# Exploring a minibinder interface with UPF0235 protein SCALIN_C03_0099

Our target is the UPF0235 protein SCALIN_C03_0099, from Planctomycetota.

Target sequence: MININAVKDGIVVSVKVQPNASKERVVGEYADQIKIAVTVAPEKGKANKAVVKVLSQWLGIKNSDIQIISGETSRDKKVFIRNINEEDFSRIKI

Starting minibinder: SLPKYSPKINRIYDELKKLAKKLGIKKKNFEVVILPEEPKLESFYEREDQDGKNLILAYKAENDVFYIKMPKKYLKLFKKLIKLLAQ

A model of the two together, with the target as the first chain:
Amino acid sequence: MININAVKDGIVVSVKVQPNASKERVVGEYADQIKIAVTVAPEKGKANKAVVKVLSQWLGIKNSDIQIISGETSRDKKVFIRNINEEDFSRIKI
Amino acid sequence: SLPKYSPKINRIYDELKKLAKKLGIKKKNFEVVILPEEPKLESFYEREDQDGKNLILAYKAENDVFYIKMPKKYLKLFKKLIKLLAQ
Repeated sequence: MININAVKDGIVVSVKVQPNASKERVVGEYADQIKIAVTVAPEKGKANKAVVKVLSQWLGIKNSDIQIISGETSRDKKVFIRNINEEDFSRIKI
Repeated sequence: SLPKYSPKINRIYDELKKLAKKLGIKKKNFEVVILPEEPKLESFYEREDQDGKNLILAYKAENDVFYIKMPKKYLKLFKKLIKLLAQ
């Protein structure tokens, strides 16, 4: 079950990055995290823009409404998503 | 459901948003996110956002951590404000 923190103006979710994938996509649940595949190498922060892009495309929202708030150089990231509540997000199939 | 924040935490949140509005900072360049305490977080911690255009300032107040995104040029101003409000 994905851990979703309700916060002011949105939610925070935990993301697990799978680098060096053949294509960028939301893979599924990984424990309490959303597993996201990216095609970039696992080097220092290269995945951050790709994670934002994948989430933006998956959710149909602007990149500017998605902010990595922690784990910038880690495969384990906390991501803020503006203007969505926990209840609505929990209904989205992964 | 949305967690309850103390009156102090709510005041800090409101004042940070007021400052961003007063400075004319576009919504895409400003954000305040409050999460429960991280065990190893220092009082001030700063790093670039995912685009390299803004900074994220992390500051622990009471049992919560503020993550504040703002343009690099305003870092010192936001640090001063949160320090003043959180004392």

Every structure and effect here is computed rather than measured, resting on a model's assessment of the predicted interface.

## Around the target's Gln67 and Arg82

We begin by changing the binder's Glu48 to Asn and Asp49 to Leu, which is predicted to be strongly deleterious. The two acids only graze the target's Glu72 and Gln67, and their replacements do no more, so local contacts explain little. Farther away, binder Leu2, Tyr5 and Tyr13 lose packing against target Val7 and Lys8. We keep the starting sequence as the working design.

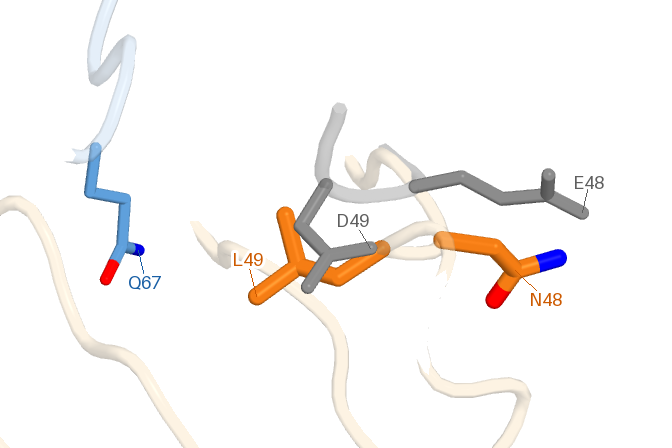
Asp49 to Leu and Glu48 to Asn, with old side chains gray, new ones orange and target Gln67 blue. These views use one predicted model apiece and draw its polar contacts as dashes; the discussion ignores those that don't recur across predictions.

Next come Lys27 to Glu and Ser43 to Val, a pair predicted to strengthen binding. The binder's loop lysine lies against target Arg82, positive beside positive, whereas glutamate forms a salt bridge with it. Position 43 has no stable target contact either way, so the charge reversal is the likelier cause, though it is never tested alone. Both substitutions enter the working design.

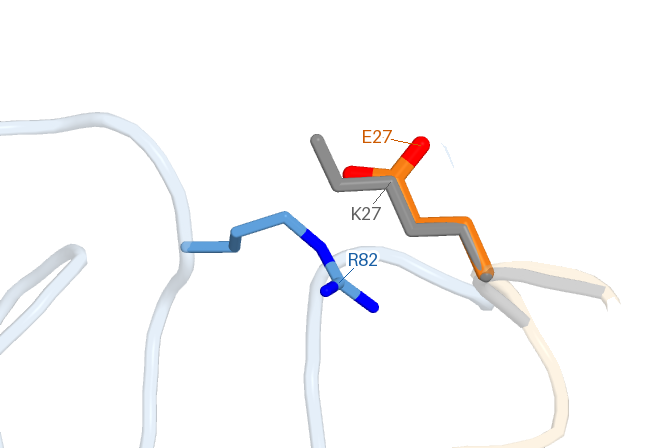
Lys27 to Glu, beside target Arg82.

Now take Glu31 to Met, Lys40 to Gly and Leu41 to Lys. This candidate is predicted to be beneficial. Glu31, on the binder's first strand, pairs with target Arg82 and touches Phe80, but also sits near the target's negative Asp9. Methionine gives up the salt bridge and rests against target Gln67, Ile69 and Phe80, while binder Glu27 and Phe30 gain backbone hydrogen bonds to Arg82.

A flexible, nonpolar side chain plausibly suits this largely greasy patch better than an acid. Loop positions 40 and 41 make no lasting contact, though they could contribute indirectly. We carry all three substitutions forward.

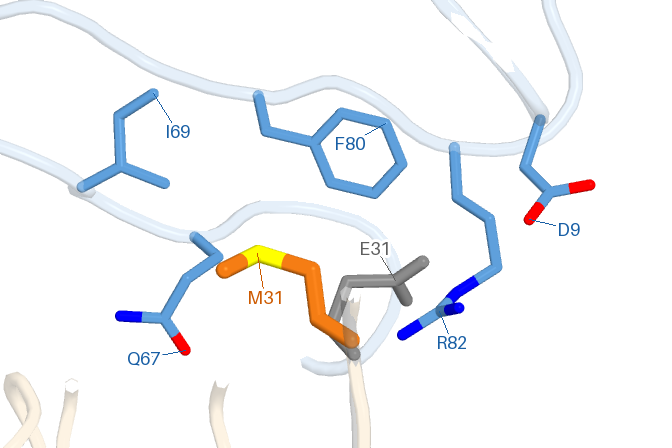
Glu31 to Met, among target Asp9, Gln67, Ile69, Phe80 and Arg82.

## The binder's strands and the target's Phe80 and Glu72

On that design we try Phe30 to Tyr, Val33 to Asn and Arg47 to Asn, and predicted binding weakens sharply. The binder's Val33 nestles against target Val7, Ile69 and Phe80; asparagine loses Ile69 and puts a polar amide on a hydrophobic surface. Position 47 loses its salt bridge to target Glu72, and position 30 its bond to target Arg82. Any of these could matter.

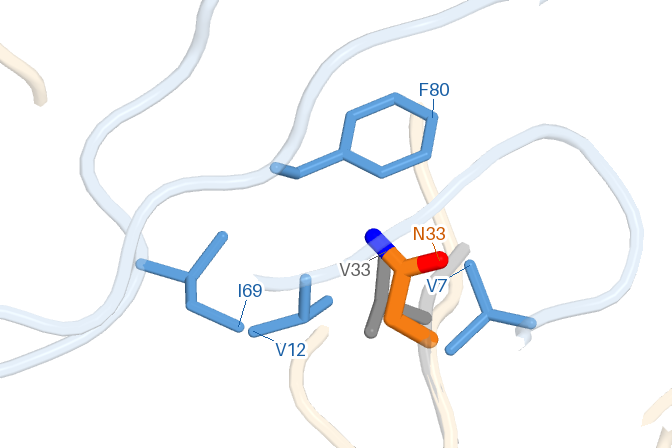
Val33 to Asn, facing target Val7, Val12, Ile69 and Phe80.

What about Val33 to Met, Glu38 to Asp and Arg47 to Ser? Together they are predicted to be strongly deleterious. Methionine keeps target Phe80 but trades Val7 and Ile69 for Val12. The salt bridges from binder positions 38 and 47 to target Lys78 and Glu72 both vanish, presumably because aspartate is too short and serine is uncharged.

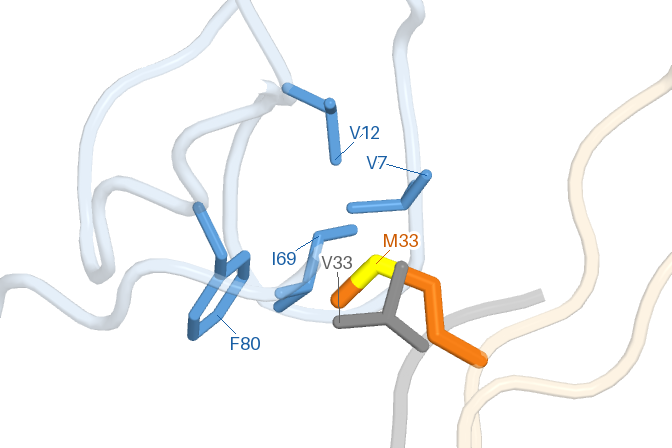
Val33 to Met, facing target Val7, Val12, Ile69 and Phe80.

## The binder's N-terminus and the target's strands

Ser1 to Leu with Glu38 to Trp is predicted to weaken binding. The binder's first residue holds target Glu86 through a backbone hydrogen bond, which survives. Tryptophan lies against target Lys78 but cannot pair with its charge, and that may be the cost.

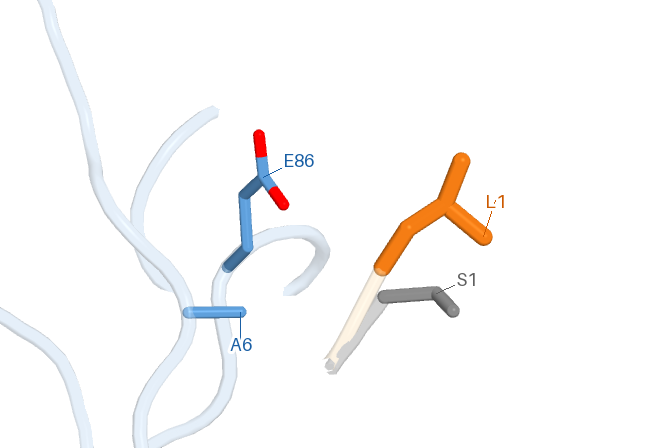
Ser1 to Leu, near target Ala6 and Glu86.

For Pro3 to Met and Val32 to Trp, the prediction is much weaker binding. Methionine adds a backbone hydrogen bond with target Ala6, and tryptophan merely brushes target Asp9. Meanwhile binder Leu2 leaves target Val7 and Lys8, and binder Lys17 loses its salt bridge to Asp9. The new bond apparently cannot repay those losses.

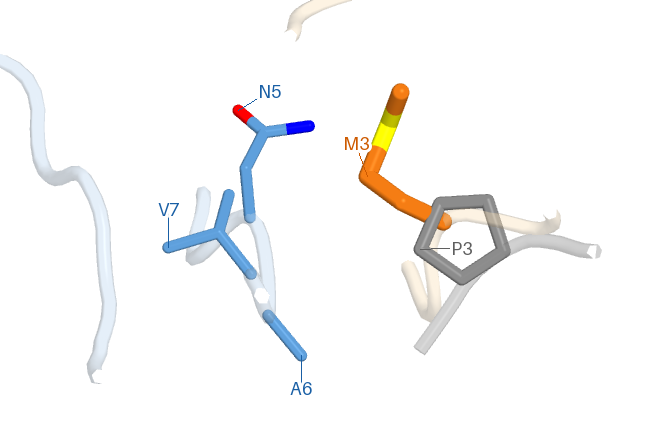
Pro3 to Met, alongside target Asn5, Ala6 and Val7.

We turn to Leu2 to Met and Asn10 to Gln, predicted to be deleterious. Methionine still meets target Val7 and Lys8, and glutamine still hydrogen-bonds to Lys8, so these contacts offer no explanation. Elsewhere, binder Gln50 loses a bond to the backbone of target Ile68, and binder Lys69 approaches the similarly charged target Arg82.

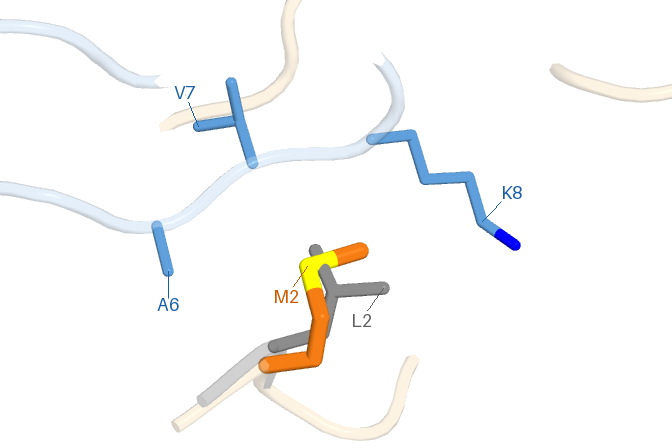
Leu2 to Met, with target Ala6, Val7 and Lys8.

Combining Leu2 to Gln, Glu27 to Asp and Leu35 to Ile is predicted to weaken binding. The polar glutamine lets go of target Val7 and Lys8. The shorter aspartate keeps its backbone bond to target Arg82 but stops packing there, and isoleucine retains target Val12 without Asn5. Each position sheds packing, which may add up.

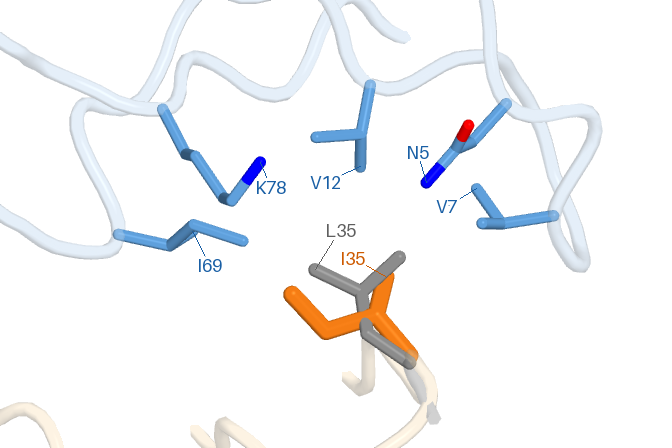
Leu35 to Ile, among target Asn5, Val7, Val12, Ile69 and Lys78.

Leu35 to Ile returns with Arg47 to Lys and Lys69 to Ser, and the predicted effect is deleterious. Here isoleucine exchanges target Asn5 and Val12 for Lys78. Binder Lys47 preserves the salt bridge to target Glu72, but the small serine loses the hydrogen bond and packing with target Gln67. We cannot apportion the blame.

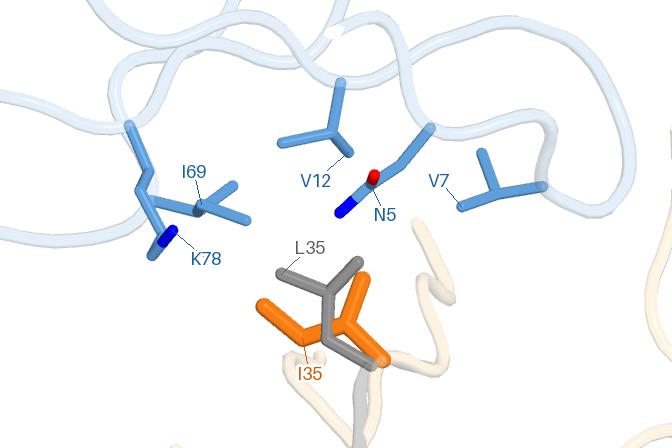
Leu35 to Ile, with target Asn5, Val7, Val12, Ile69 and Lys78.

## The binder's helix and the target's Lys8

Consider Pro3 to Phe and Asn10 to Trp, which are predicted to weaken binding. Asn10, on the binder's first helix, hydrogen-bonds to target Lys8; tryptophan finds no stable contact, and phenylalanine only skims that lysine. Binder Leu2 and Tyr5 lose Lys8 too, suggesting that the added bulk unsettles the N-terminal loop.

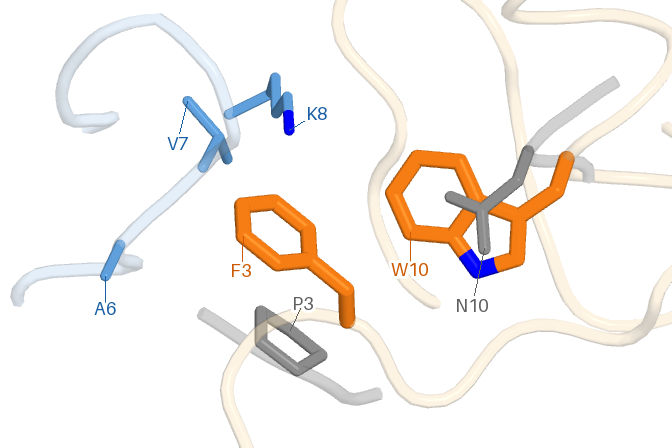
Pro3 to Phe and Asn10 to Trp, near target Ala6, Val7 and Lys8.

Asn10 to Lys plus Glu38 to Met is predicted to be deleterious. The hydrogen bond to target Lys8 and the salt bridge to target Lys78 both disappear. That makes chemical sense: lysine cannot accept a hydrogen bond from another charged lysine, and methionine offers no negative charge.

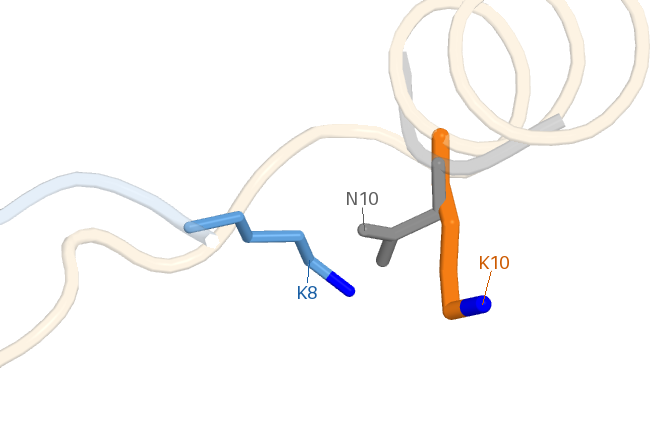
Asn10 to Lys, opposite target Lys8.

## Across the target's sheet and flanking loops

With Ile56 to Val and Tyr67 to Arg, binding is predicted to weaken. These binder strand residues normally lean on target Gln67 and Ile69, respectively, and both contacts become marginal. Valine probably lacks the reach, while arginine may be a poor substitute for an aromatic ring against isoleucine.

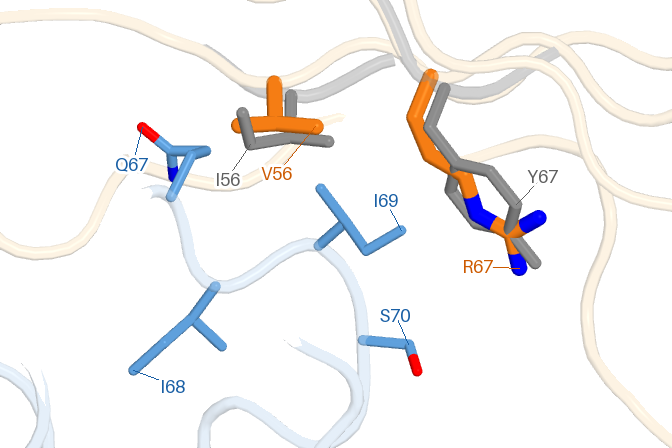
Ile56 to Val and Tyr67 to Arg, over target Gln67, Ile68, Ile69 and Ser70.

Our next candidate carries Leu2 to Met, Val33 to Ala and Arg47 to Ile, and is predicted to be strongly deleterious. The binder cannot be placed reliably, so we have no new contacts to read. We can only infer that alanine underfills the target's hydrophobic patch and isoleucine forfeits the pairing with target Glu72.

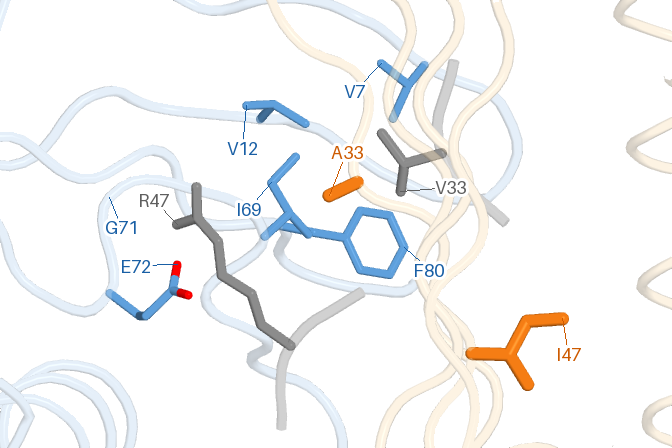
Val33 to Ala and Arg47 to Ile, laid onto the working design's pose, with target Val7, Ile69, Glu72 and Phe80.

Changing Tyr13 to Glu and Glu27 to Trp is predicted to weaken binding greatly. The tyrosine lies against target Lys8 and bonds to Asp9; glutamate instead forms a salt bridge with Lys8. But binder Asn10 and Lys17 lose their links to those residues, and tryptophan abandons target Arg82. Notice that a new salt bridge need not mean a net gain.

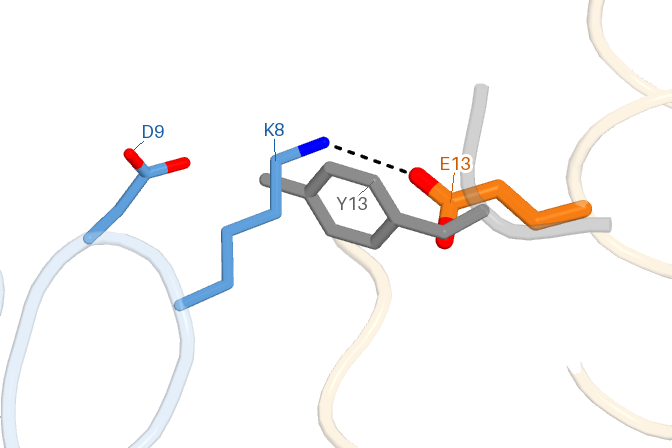
Tyr13 to Glu, beside target Lys8 and Asp9.

Then we have Glu27 to Met and Phe30 to His, with a strongly deleterious predicted effect. Both original loop residues make backbone bonds to target Arg82. Their side chains may help position that loop, but this candidate's placement is too uncertain to tell us.

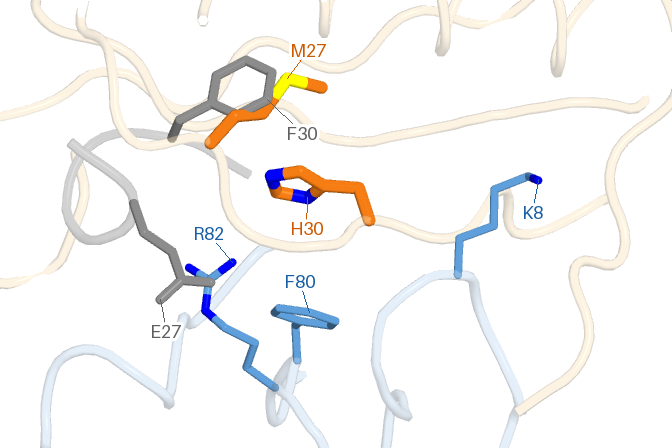
Phe30 to His and Glu27 to Met, laid onto the working design's pose, with target Lys8, Phe80 and Arg82.

Suppose we make Ser1 to Tyr, Arg47 to His and Asp49 to Trp. Predicted binding becomes far weaker. Tyrosine loses the bond to target Glu86, and histidine meets target Glu72 with a hydrogen bond in place of the salt bridge. Tryptophan gains packing against target Gln67 and Ile68, perhaps at its neighbour's expense: binder Gln50 loses target Val52 and its bonds to Ile66 and Gln67.

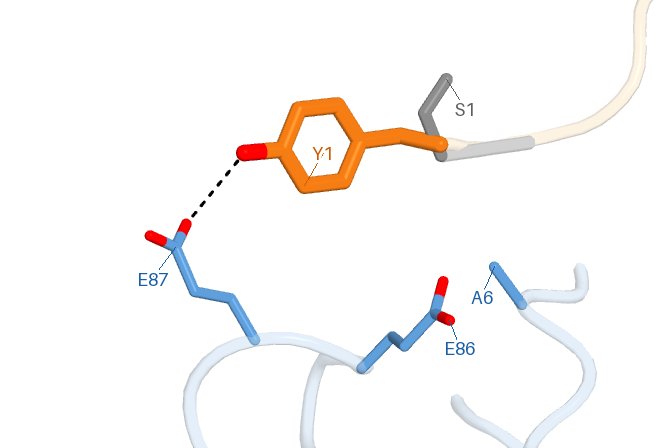
Ser1 to Tyr, near target Ala6, Glu86 and Glu87.

Phe30 to Gln, Arg47 to Asn and Tyr67 to Leu are together predicted to be strongly deleterious. The original binder residues engage target Arg82, Glu72 and Ile69, respectively. Disturbing all of them may remove too much support, although no trustworthy arrangement emerges to confirm it.

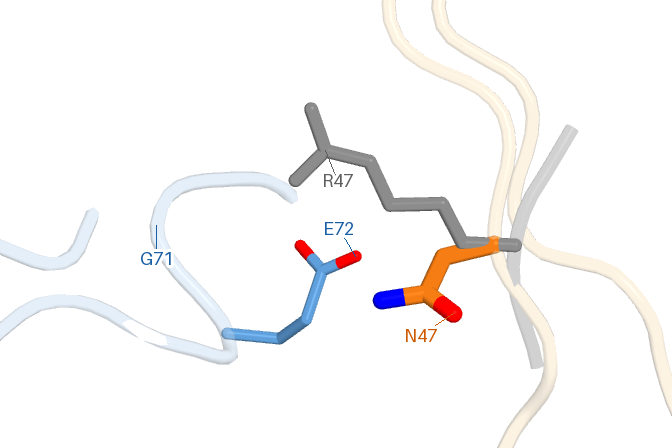
Arg47 to Asn, laid onto the working design's pose, near target Gly71 and Glu72.

## The whole interface

The best design overall carries Lys27 to Glu, Glu31 to Met, Lys40 to Gly, Leu41 to Lys and Ser43 to Val, all from the second and third candidates. It is predicted to bind much more strongly than the start, with a confidently modelled interface.

Final sequence: SLPKYSPKINRIYDELKKLAKKLGIKEKNFMVVILPEEPGKEVFYEREDQDGKNLILAYKAENDVFYIKMPKKYLKLFKKLIKLLAQ

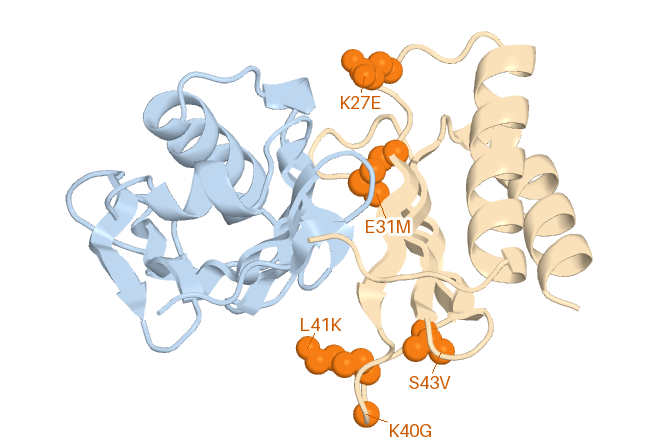
The final complex, with the target pale blue, the binder pale orange and side chains that differ from the start as orange spheres.

So what does this target want? Because the substitutions come in groups, preferences at single positions remain inferences. The predictions favor a nonpolar binder strand, with Met31, Val33 and Leu35 covering target Val7, Val12, Ile69 and Phe80, supported by packing from binder Leu2, Ile56 and Tyr67.

Around that patch, they favor complementary polar partners: binder Glu27 beside target Arg82, Glu38 for target Lys78, and a long positive side chain at 47 for target Glu72. Binder Asn10, Tyr13 and Lys17 hold the target's Lys8 and Asp9, while binder Gln50 and Lys69 hydrogen-bond to target Gln67.

They disfavor candidates that change the size or polarity of binder Val33, remove the flanking salt bridges, add bulk to the binder's N-terminus, or buy a new contact at the price of established ones.